Antibody Fv design against Immunity protein 30

The target is Immunity protein 30 from Pseudomonadota: MNRIDLINQLAAISQSDDIIELTAALIDSLSSSSPGVEMLDPILRFMESHPDWDFGLPGPLVHFVEKFYRRGYEEELLKSVQRRPTAHTAWMLNRIINGEKDAITKAKLIGVMQNASQNPSIDSATLERINHFLSLHQQ

Starting heavy (HC) and light (LC) chains, each numbered sequentially: VH: QVQLQQSGTELVMPGASVKMSCKASGYTFILYDMHWVKQRPGQGLEWIGSILSLNGFISHNEKFKGKATLTVDESSSTAYMQLSSLTSEDSAVYFCSRSLIFSSSMDYWGQGTSVTVSS VL: DIVLTQSPAILSVSPGERVSFSCRASQNIGDNLHWYQQRTNESPRLIIKYASTLESGIPSRFSGSGSGTDFTLSINSVESEDIADYYCQQSKSEPYTFGGGTKLELK

Modelled complex:
Amino acid sequence: MNRIDLINQLAAISQSDDIIELTAALIDSLSSSSPGVEMLDPILRFMESHPDWDFGLPGPLVHFVEKFYRRGYEEELLKSVQRRPTAHTAWMLNRIINGEKDAITKAKLIGVMQNASQNPSIDSATLERINHFLSLHQQ
Amino acid sequence: QVQLQQSGTELVMPGASVKMSCKASGYTFILYDMHWVKQRPGQGLEWIGSILSLNGFISHNEKFKGKATLTVDESSSTAYMQLSSLTSEDSAVYFCSRSLIFSSSMDYWGQGTSVTVSS
Amino acid sequence: DIVLTQSPAILSVSPGERVSFSCRASQNIGDNLHWYQQRTNESPRLIIKYASTLESGIPSRFSGSGSGTDFTLSINSVESEDIADYYCQQSKSEPYTFGGGTKLELK
């Protein structure tokens, strides 16, 4: 499966489908093709364009993207959150913040989440989720 | 494509100040720390500090506190370093480099600015 | 400050030979160790991040290993373009520090 095939198969998923089942099958097919980090961007952009869809907790798309930890995941996630945060990507960023031991790096990552709350395209549910996460880090 | 373009060679007198620039292009400027690194002739690399334009956060190597002043202009995607009270110990090539705010591996470097302090 | 000690100072090898560069940290830094190549009159170039992750665009003959305090950069078949100084850098704590470097030269 190449990048264009992935984009086309994601685009064929509708909200009336079983999103978790279909994304799990898509990820299984993608994983068998030895995918590189270039596959993260289309998946993240798909999530950005469907902020009200439930992809799971965390679900197949998030699990796949997070496997690229230290292999490009962090950069792609930060770019995605800056373009347009969603409840899923804000939660993914919050997982990184919670795991960060270095106080300086943690403060920088909290800064990214604060900047995301000012995004002009943010939906109210995502903003509420971000404000909750920010309140947890104000201690 | 990512580029870091540094300002040109400086020949300066002892006791003076110099301000050099590092213009960034091809990436999301606010997500990356800009680092400054000193290399004296025939010697290794020494980290001076970093600045993040997102929130103005500055980190300094204590050795360079008072010597180096880091600033950034987000609107032009340009980082600056000013060196003050120059001595022969400050004669070096100074690099800018970037890292993602989560990582401190410096994946892109400028071409360097040579500073020569002559008496 | 965390001190990084690189050895040896100079490596002299023939083309096609395997070479290894050593970097030792003064305290446990986990895998927060990165390797740079610097050719004469050039800026440093990131080759390995987090001890063992090959940077995009770097030839597969380069590899890195180690964790904690002892780290190794390897080139499994040296080419003439690999003539450079090699530096390790830690990112465990500020100030970030570099090793003193190892010069690779061909016989």

All structures and effects on binding are a model's predictions, presumably reasonable guesses but not measurements.

Round 1. The swaps are HC Y32→L in CDR-H1, with L52→Q and L54→F in CDR-H2. Y32 hydrogen-bonds to target E75, L52 lies against target K108, and L54 covers target G111, V112 and N115. Predicted affinity decreases sharply, and the model cannot place the variant reliably. Leucine cannot make the tyrosine's hydrogen bond, which may contribute.

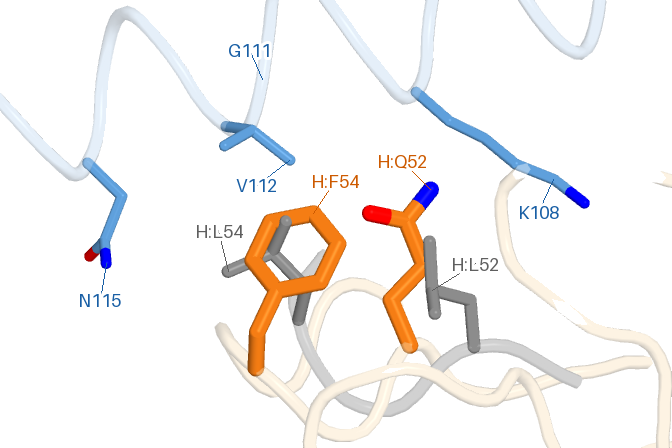
HC L54→F and L52→Q by target K108, G111, V112 and N115, with old side chains gray, new ones orange and target residues blue. The close-ups each come from a single predicted structure, whose polar contacts are dashed; the description keeps to bonds found in a majority of the models.

Round 2. CDR-H3 takes HC R98→W, L100→Y and F102→Y. On the target, R98 grazes E75, L100 rests on E74, E75 and L78, and F102 meets E74, I96 and L109. Predicted binding is much weaker, with no dependable pose. Three new aromatic side chains may crowd the loop.

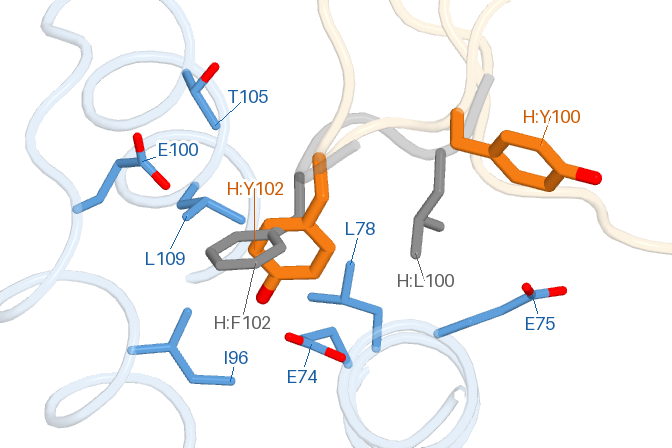
HC F102→Y and L100→Y near target E74, E75, L78, I96 and L109.

Round 3. HC L31→E and I101→L come with LC Y50→L in CDR-L2. L31 contacts target L78, K79 and V112, I101 contacts target L78, K108 and L109, and Y50 leans on target R70. The variant comes out far behind in the prediction. Its placement is uncertain, but a charge beside the nonpolar L78 and V112 could be costly.

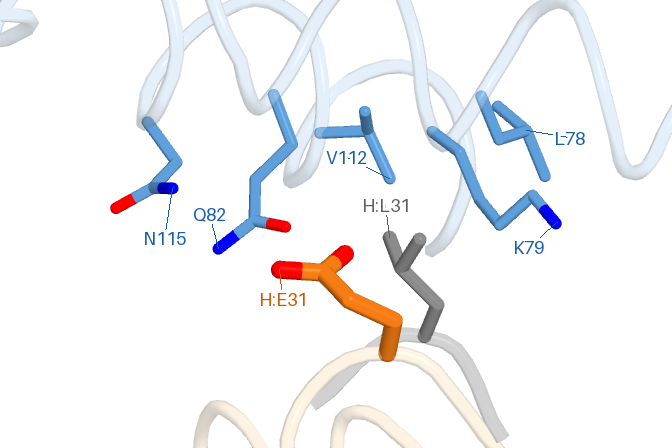
HC L31→E, laid onto the baseline pose, near target L78, K79 and V112.

Round 4. HC F102→T alone replaces the ring touching target E74, I96 and L109. Predicted affinity increases greatly, and this becomes the baseline. Threonine keeps E74 and L109 but gives up I96. A small, partly polar side chain probably suits a spot bordered by both an acid and a leucine. In this baseline HC R98 also forms a salt bridge with target E75.

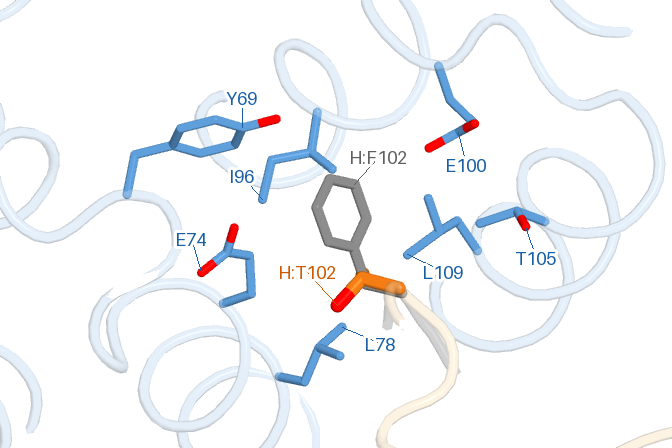
HC F102→T among target E74, I96 and L109.

Round 5. HC I101→Y joins LC D31→Q in CDR-L1 and T53→E in CDR-L2. I101 sits against target L78, K108 and L109, D31 forms a salt bridge with target R70, and T53 brushes target R70 and R71. Predicted binding is far weaker, and no reliable complex emerges. Extra bulk at HC 101 and the missing LC 31 charge are both plausible causes.

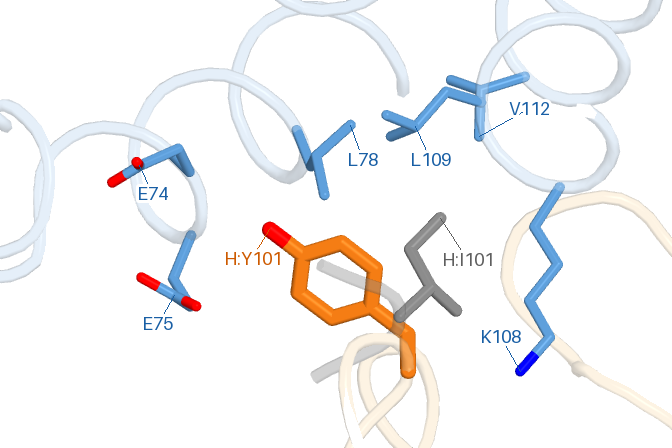
HC I101→Y near target L78, K108, L109 and V112.

Round 6. HC Y32→G removes the side chain that lies against target E75 and hydrogen-bonds to it. Predicted affinity drops steeply, leaving the pose unresolved. This lone swap shows that the position matters, probably through its hold on E75, though glycine may also loosen the loop.

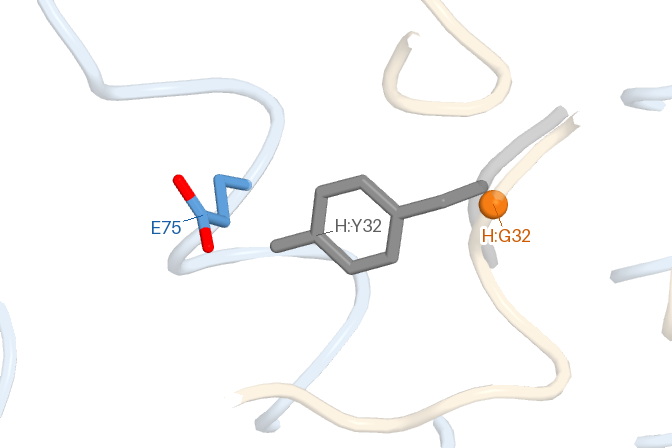
HC Y32→G beside target E75.

Round 7. The swaps are HC I30→F, Y32→F and L100→H. I30 just reaches target Q82 and N115, Y32 bonds to target E75, and L100 touches target E74, E75 and L78. The prediction puts this variant far behind, without a trustworthy pose. Phenylalanine at 32 keeps the ring but lacks the hydroxyl, so the hydrogen bond may be needed, although either other swap could be responsible.

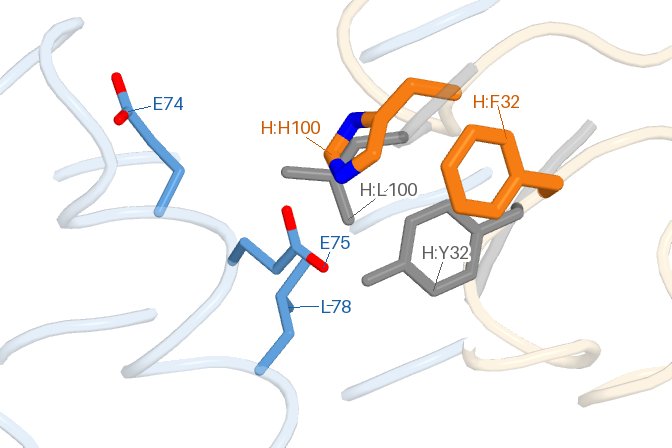
HC L100→H and Y32→F near target E74, E75 and L78.

Round 8. HC L31→Y, F57→L and T102→S each alter a different heavy-chain loop. On the target, L31 touches L78, K79, Q82 and V112, F57 touches I104 and K108, and T102 touches E74 and L109. Predicted binding is weaker. Y31 gains a hydrogen bond to N115 but loses K79, L57 loses I104, and S102 loses L109. HC I101 picks up V112, while HC Y32 no longer packs against E75. The lost packing may outweigh the gains, with threonine's methyl group perhaps needed to reach L109.

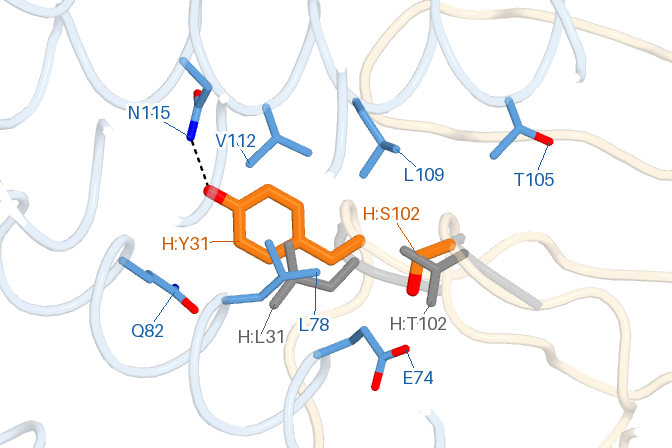
HC L31→Y and T102→S with target E74, L78, Q82, L109, V112 and N115.

Round 9. LC E94→M changes a CDR-L3 residue that only skims target I104. Predicted affinity is essentially unchanged, and the baseline stays. Methionine makes the same marginal contact, so the position is probably too peripheral for the swap to matter.

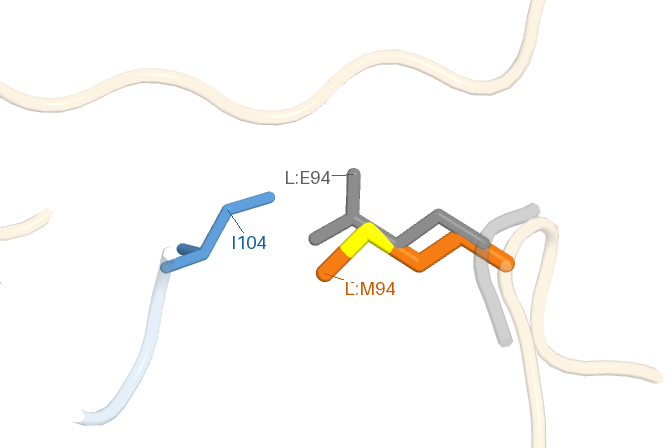
LC E94→M near target I104.

Round 10. HC N55→Q accompanies L100→R and T102→R. N55 lightly touches target A107 and K108, L100 lies on target E74, E75 and L78, and T102 meets target E74 and L109. Predicted affinity decreases markedly. Yet Q55 hydrogen-bonds to the target's G111 backbone, R100 pairs with target E75, and R102 pairs with target E74 and E100 while reaching I96 and T105. Position 100 loses E74 and L78, and HC F57 loses I104. The new salt bridges may not repay the lost packing and the cost of burying two large charged groups.

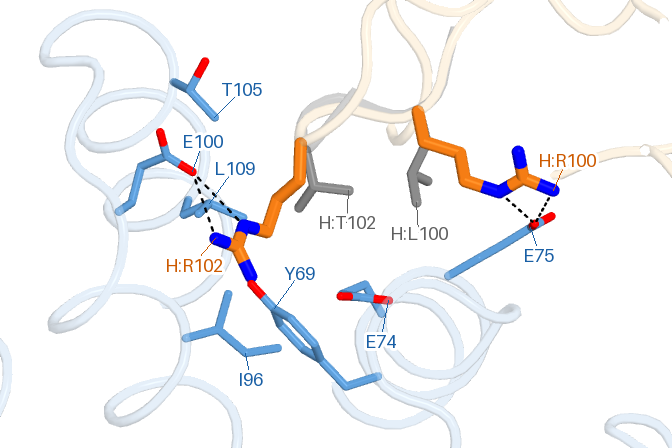
HC T102→R and L100→R near target E74, E75, I96, E100 and L109.

Round 11. HC I101→F enlarges the residue lying against target L78, K108 and L109. The variant comes out behind in the prediction. The ring keeps those contacts and adds V112, but neighboring HC T102 loses target E74. The extra bulk probably nudges the loop out of its close fit.

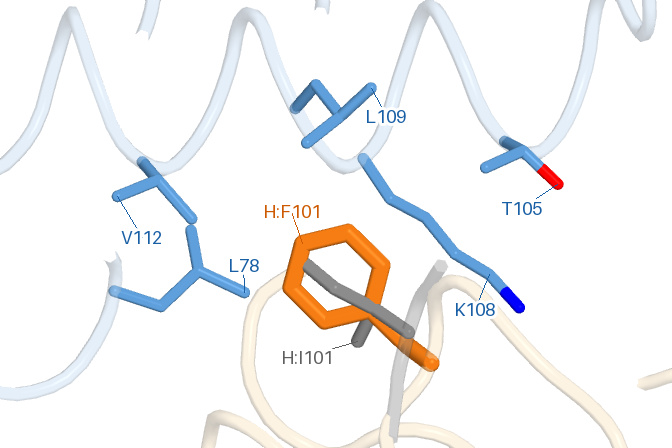
HC I101→F among target L78, K108, L109 and V112.

Round 12. HC L100→T and I101→E are combined with LC Y50→F. Both HC residues touch target L78, with L100 also on E74 and E75 and I101 on K108 and L109, while Y50 rests on target R70. Predicted binding is much weaker, and the model settles on no clear pose. Polar replacements likely suit the leucine patch poorly, and the new glutamate may be repelled by nearby target acids.

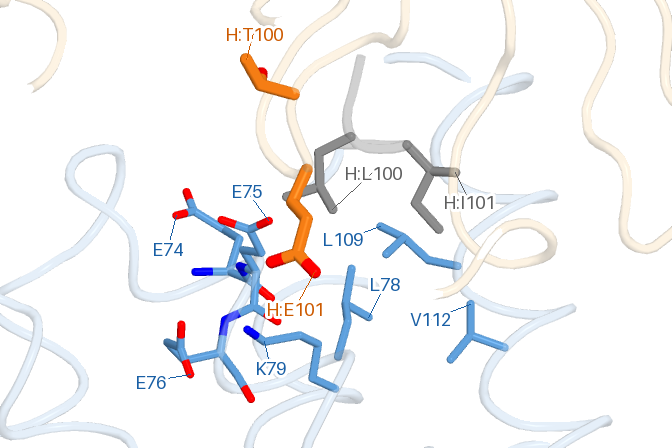
HC I101→E and L100→T, laid onto the baseline pose, near target E74, E75, L78 and L109.

Round 13. HC R98→H replaces the arginine that forms a salt bridge with target E75. Predicted affinity decreases by a wide margin. Histidine makes no lasting contact with the target. Shorter and mostly uncharged, it presumably cannot stand in for that pairing.

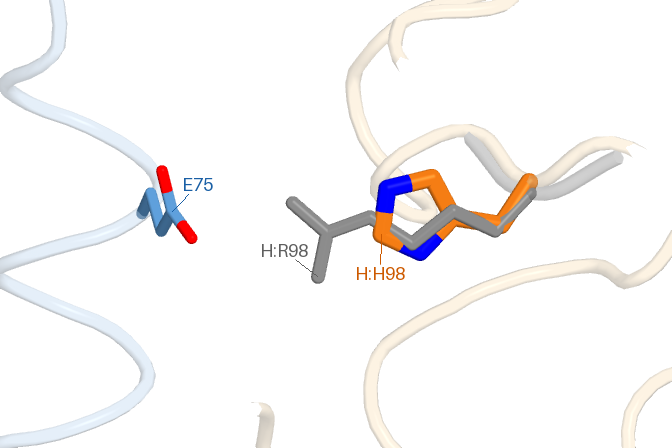
HC R98→H beside target E75.

Round 14. The swaps are HC D33→A, L54→F and R98→F. D33 and R98 form salt bridges with target K108 and E75 respectively, and L54 covers target G111, V112 and N115. The variant falls far behind in the prediction. F54 keeps its contacts, but A33 and F98 have no steady partner, and the binder shifts. HC Y32 loses E75 and HC L31 loses K79, while HC F29 reaches K79, the HC S103 backbone bonds to K108, and LC Y96 meets I104. Given round 13, losing the arginine could explain much of the drop.

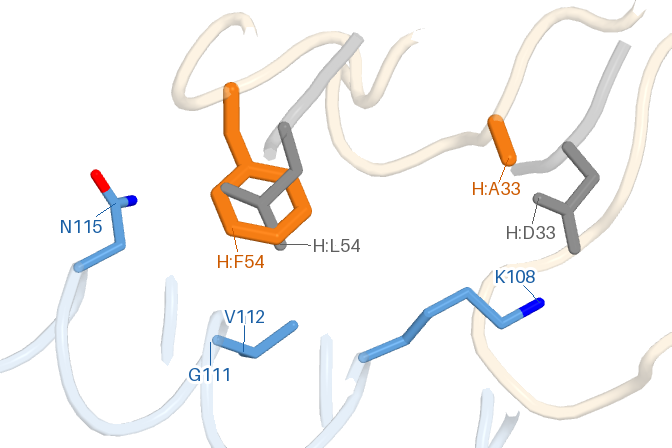
HC L54→F and D33→A with target K108, G111, V112 and N115.

Round 15. HC D33→N removes the charge that pairs with target K108. Predicted binding is about the same, so the baseline keeps aspartate. Asparagine hydrogen-bonds to the lysine, suggesting that a neutral polar partner is enough here.

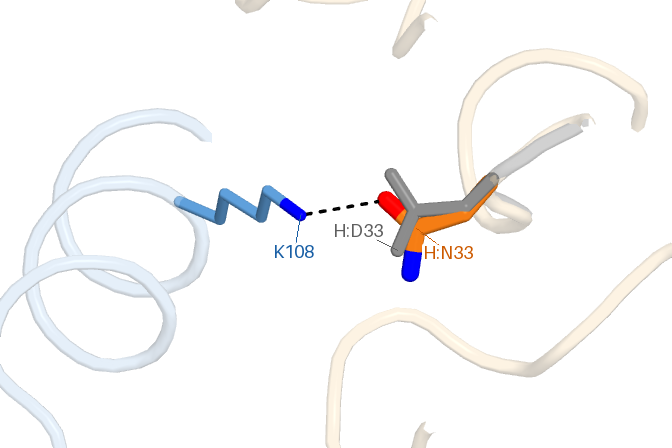
HC D33→N beside target K108.

Round 16. HC I30→L comes with LC D31→N and T53→V. I30 grazes target Q82 and N115, D31 pairs with target R70, and T53 is just within reach of target R70 and R71. Predicted affinity decreases. L30 settles against Q82, but both LC positions lose steady contact, and the bridge from HC R98 to target E75 disappears. The two missing salt bridges are the likeliest cause.

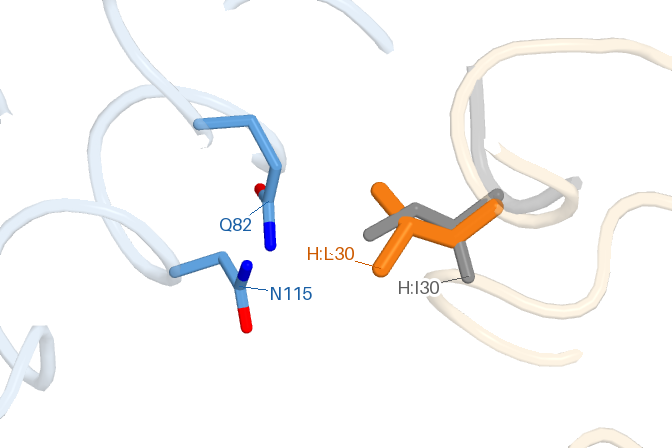
HC I30→L near target Q82 and N115.

Round 17. CDR-H2 takes HC L52→F, G56→S and F57→I. L52 and F57 both lie against target K108, F57 also touches target I104, and G56 has no regular partner. The variant comes out ahead in the prediction and becomes the baseline. F52 and I57 both hold K108, I104 is released, and S56 stays out of contact. HC D33 now packs against K108 too, and HC N55 hydrogen-bonds to the target's A107 backbone. The loop may fit more snugly around the lysine, though no single swap can be credited.

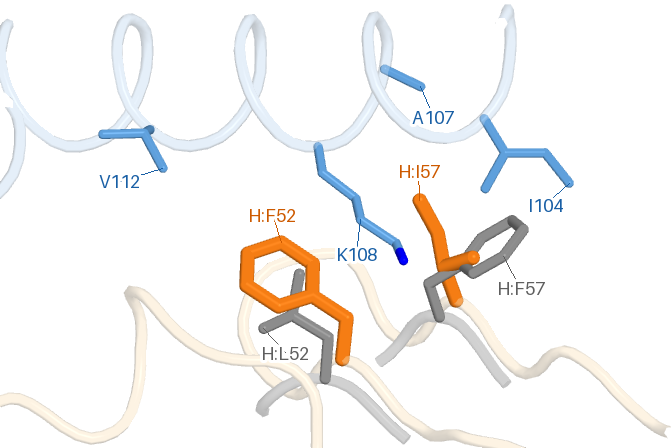
HC F57→I and L52→F around target I104, A107, K108 and V112.

The best design carries HC L52→F, G56→S, F57→I and F102→T, and its predicted binding is far stronger than the starting design's: VH: QVQLQQSGTELVMPGASVKMSCKASGYTFILYDMHWVKQRPGQGLEWIGSIFSLNSIISHNEKFKGKATLTVDESSSTAYMQLSSLTSEDSAVYFCSRSLITSSSMDYWGQGTSVTVSS VL: DIVLTQSPAILSVSPGERVSFSCRASQNIGDNLHWYQQRTNESPRLIIKYASTLESGIPSRFSGSGSGTDFTLSINSVESEDIADYYCQQSKSEPYTFGGGTKLELK

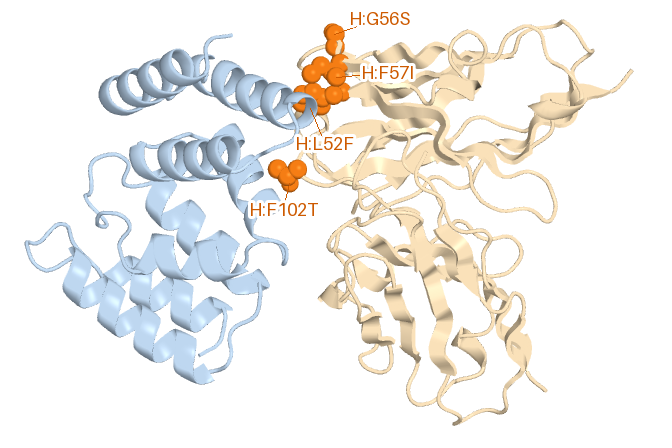
The final complex, with the target pale blue, the binder pale orange and side chains that differ from the start as orange spheres.

The predictions favor a binder that covers the target's helical patch of L78, L109 and V112 with medium-sized aliphatic side chains, as HC L31, L100 and I101 do, with HC L54 alongside over G111, V112 and N115. At HC 102, between target E74 and L109, they prefer a compact threonine to phenylalanine.

The surrounding charges call for specific partners. Target E75 is best served by tyrosine at HC 32 and arginine at HC 98. Target K108 takes aspartate or asparagine at HC 33, with nonpolar packing from HC 52 and 57. Target R70, in a loop, pairs with LC D31 and rests on LC Y50, though neither was varied alone.

The predictions argue against removing either partner of E75 or putting a ring at HC 101. Less certainly, since those swaps came in groups, they disfavor charges at HC 31 and 100 to 102. Extra contacts are not expected to strengthen binding when they displace the existing fit.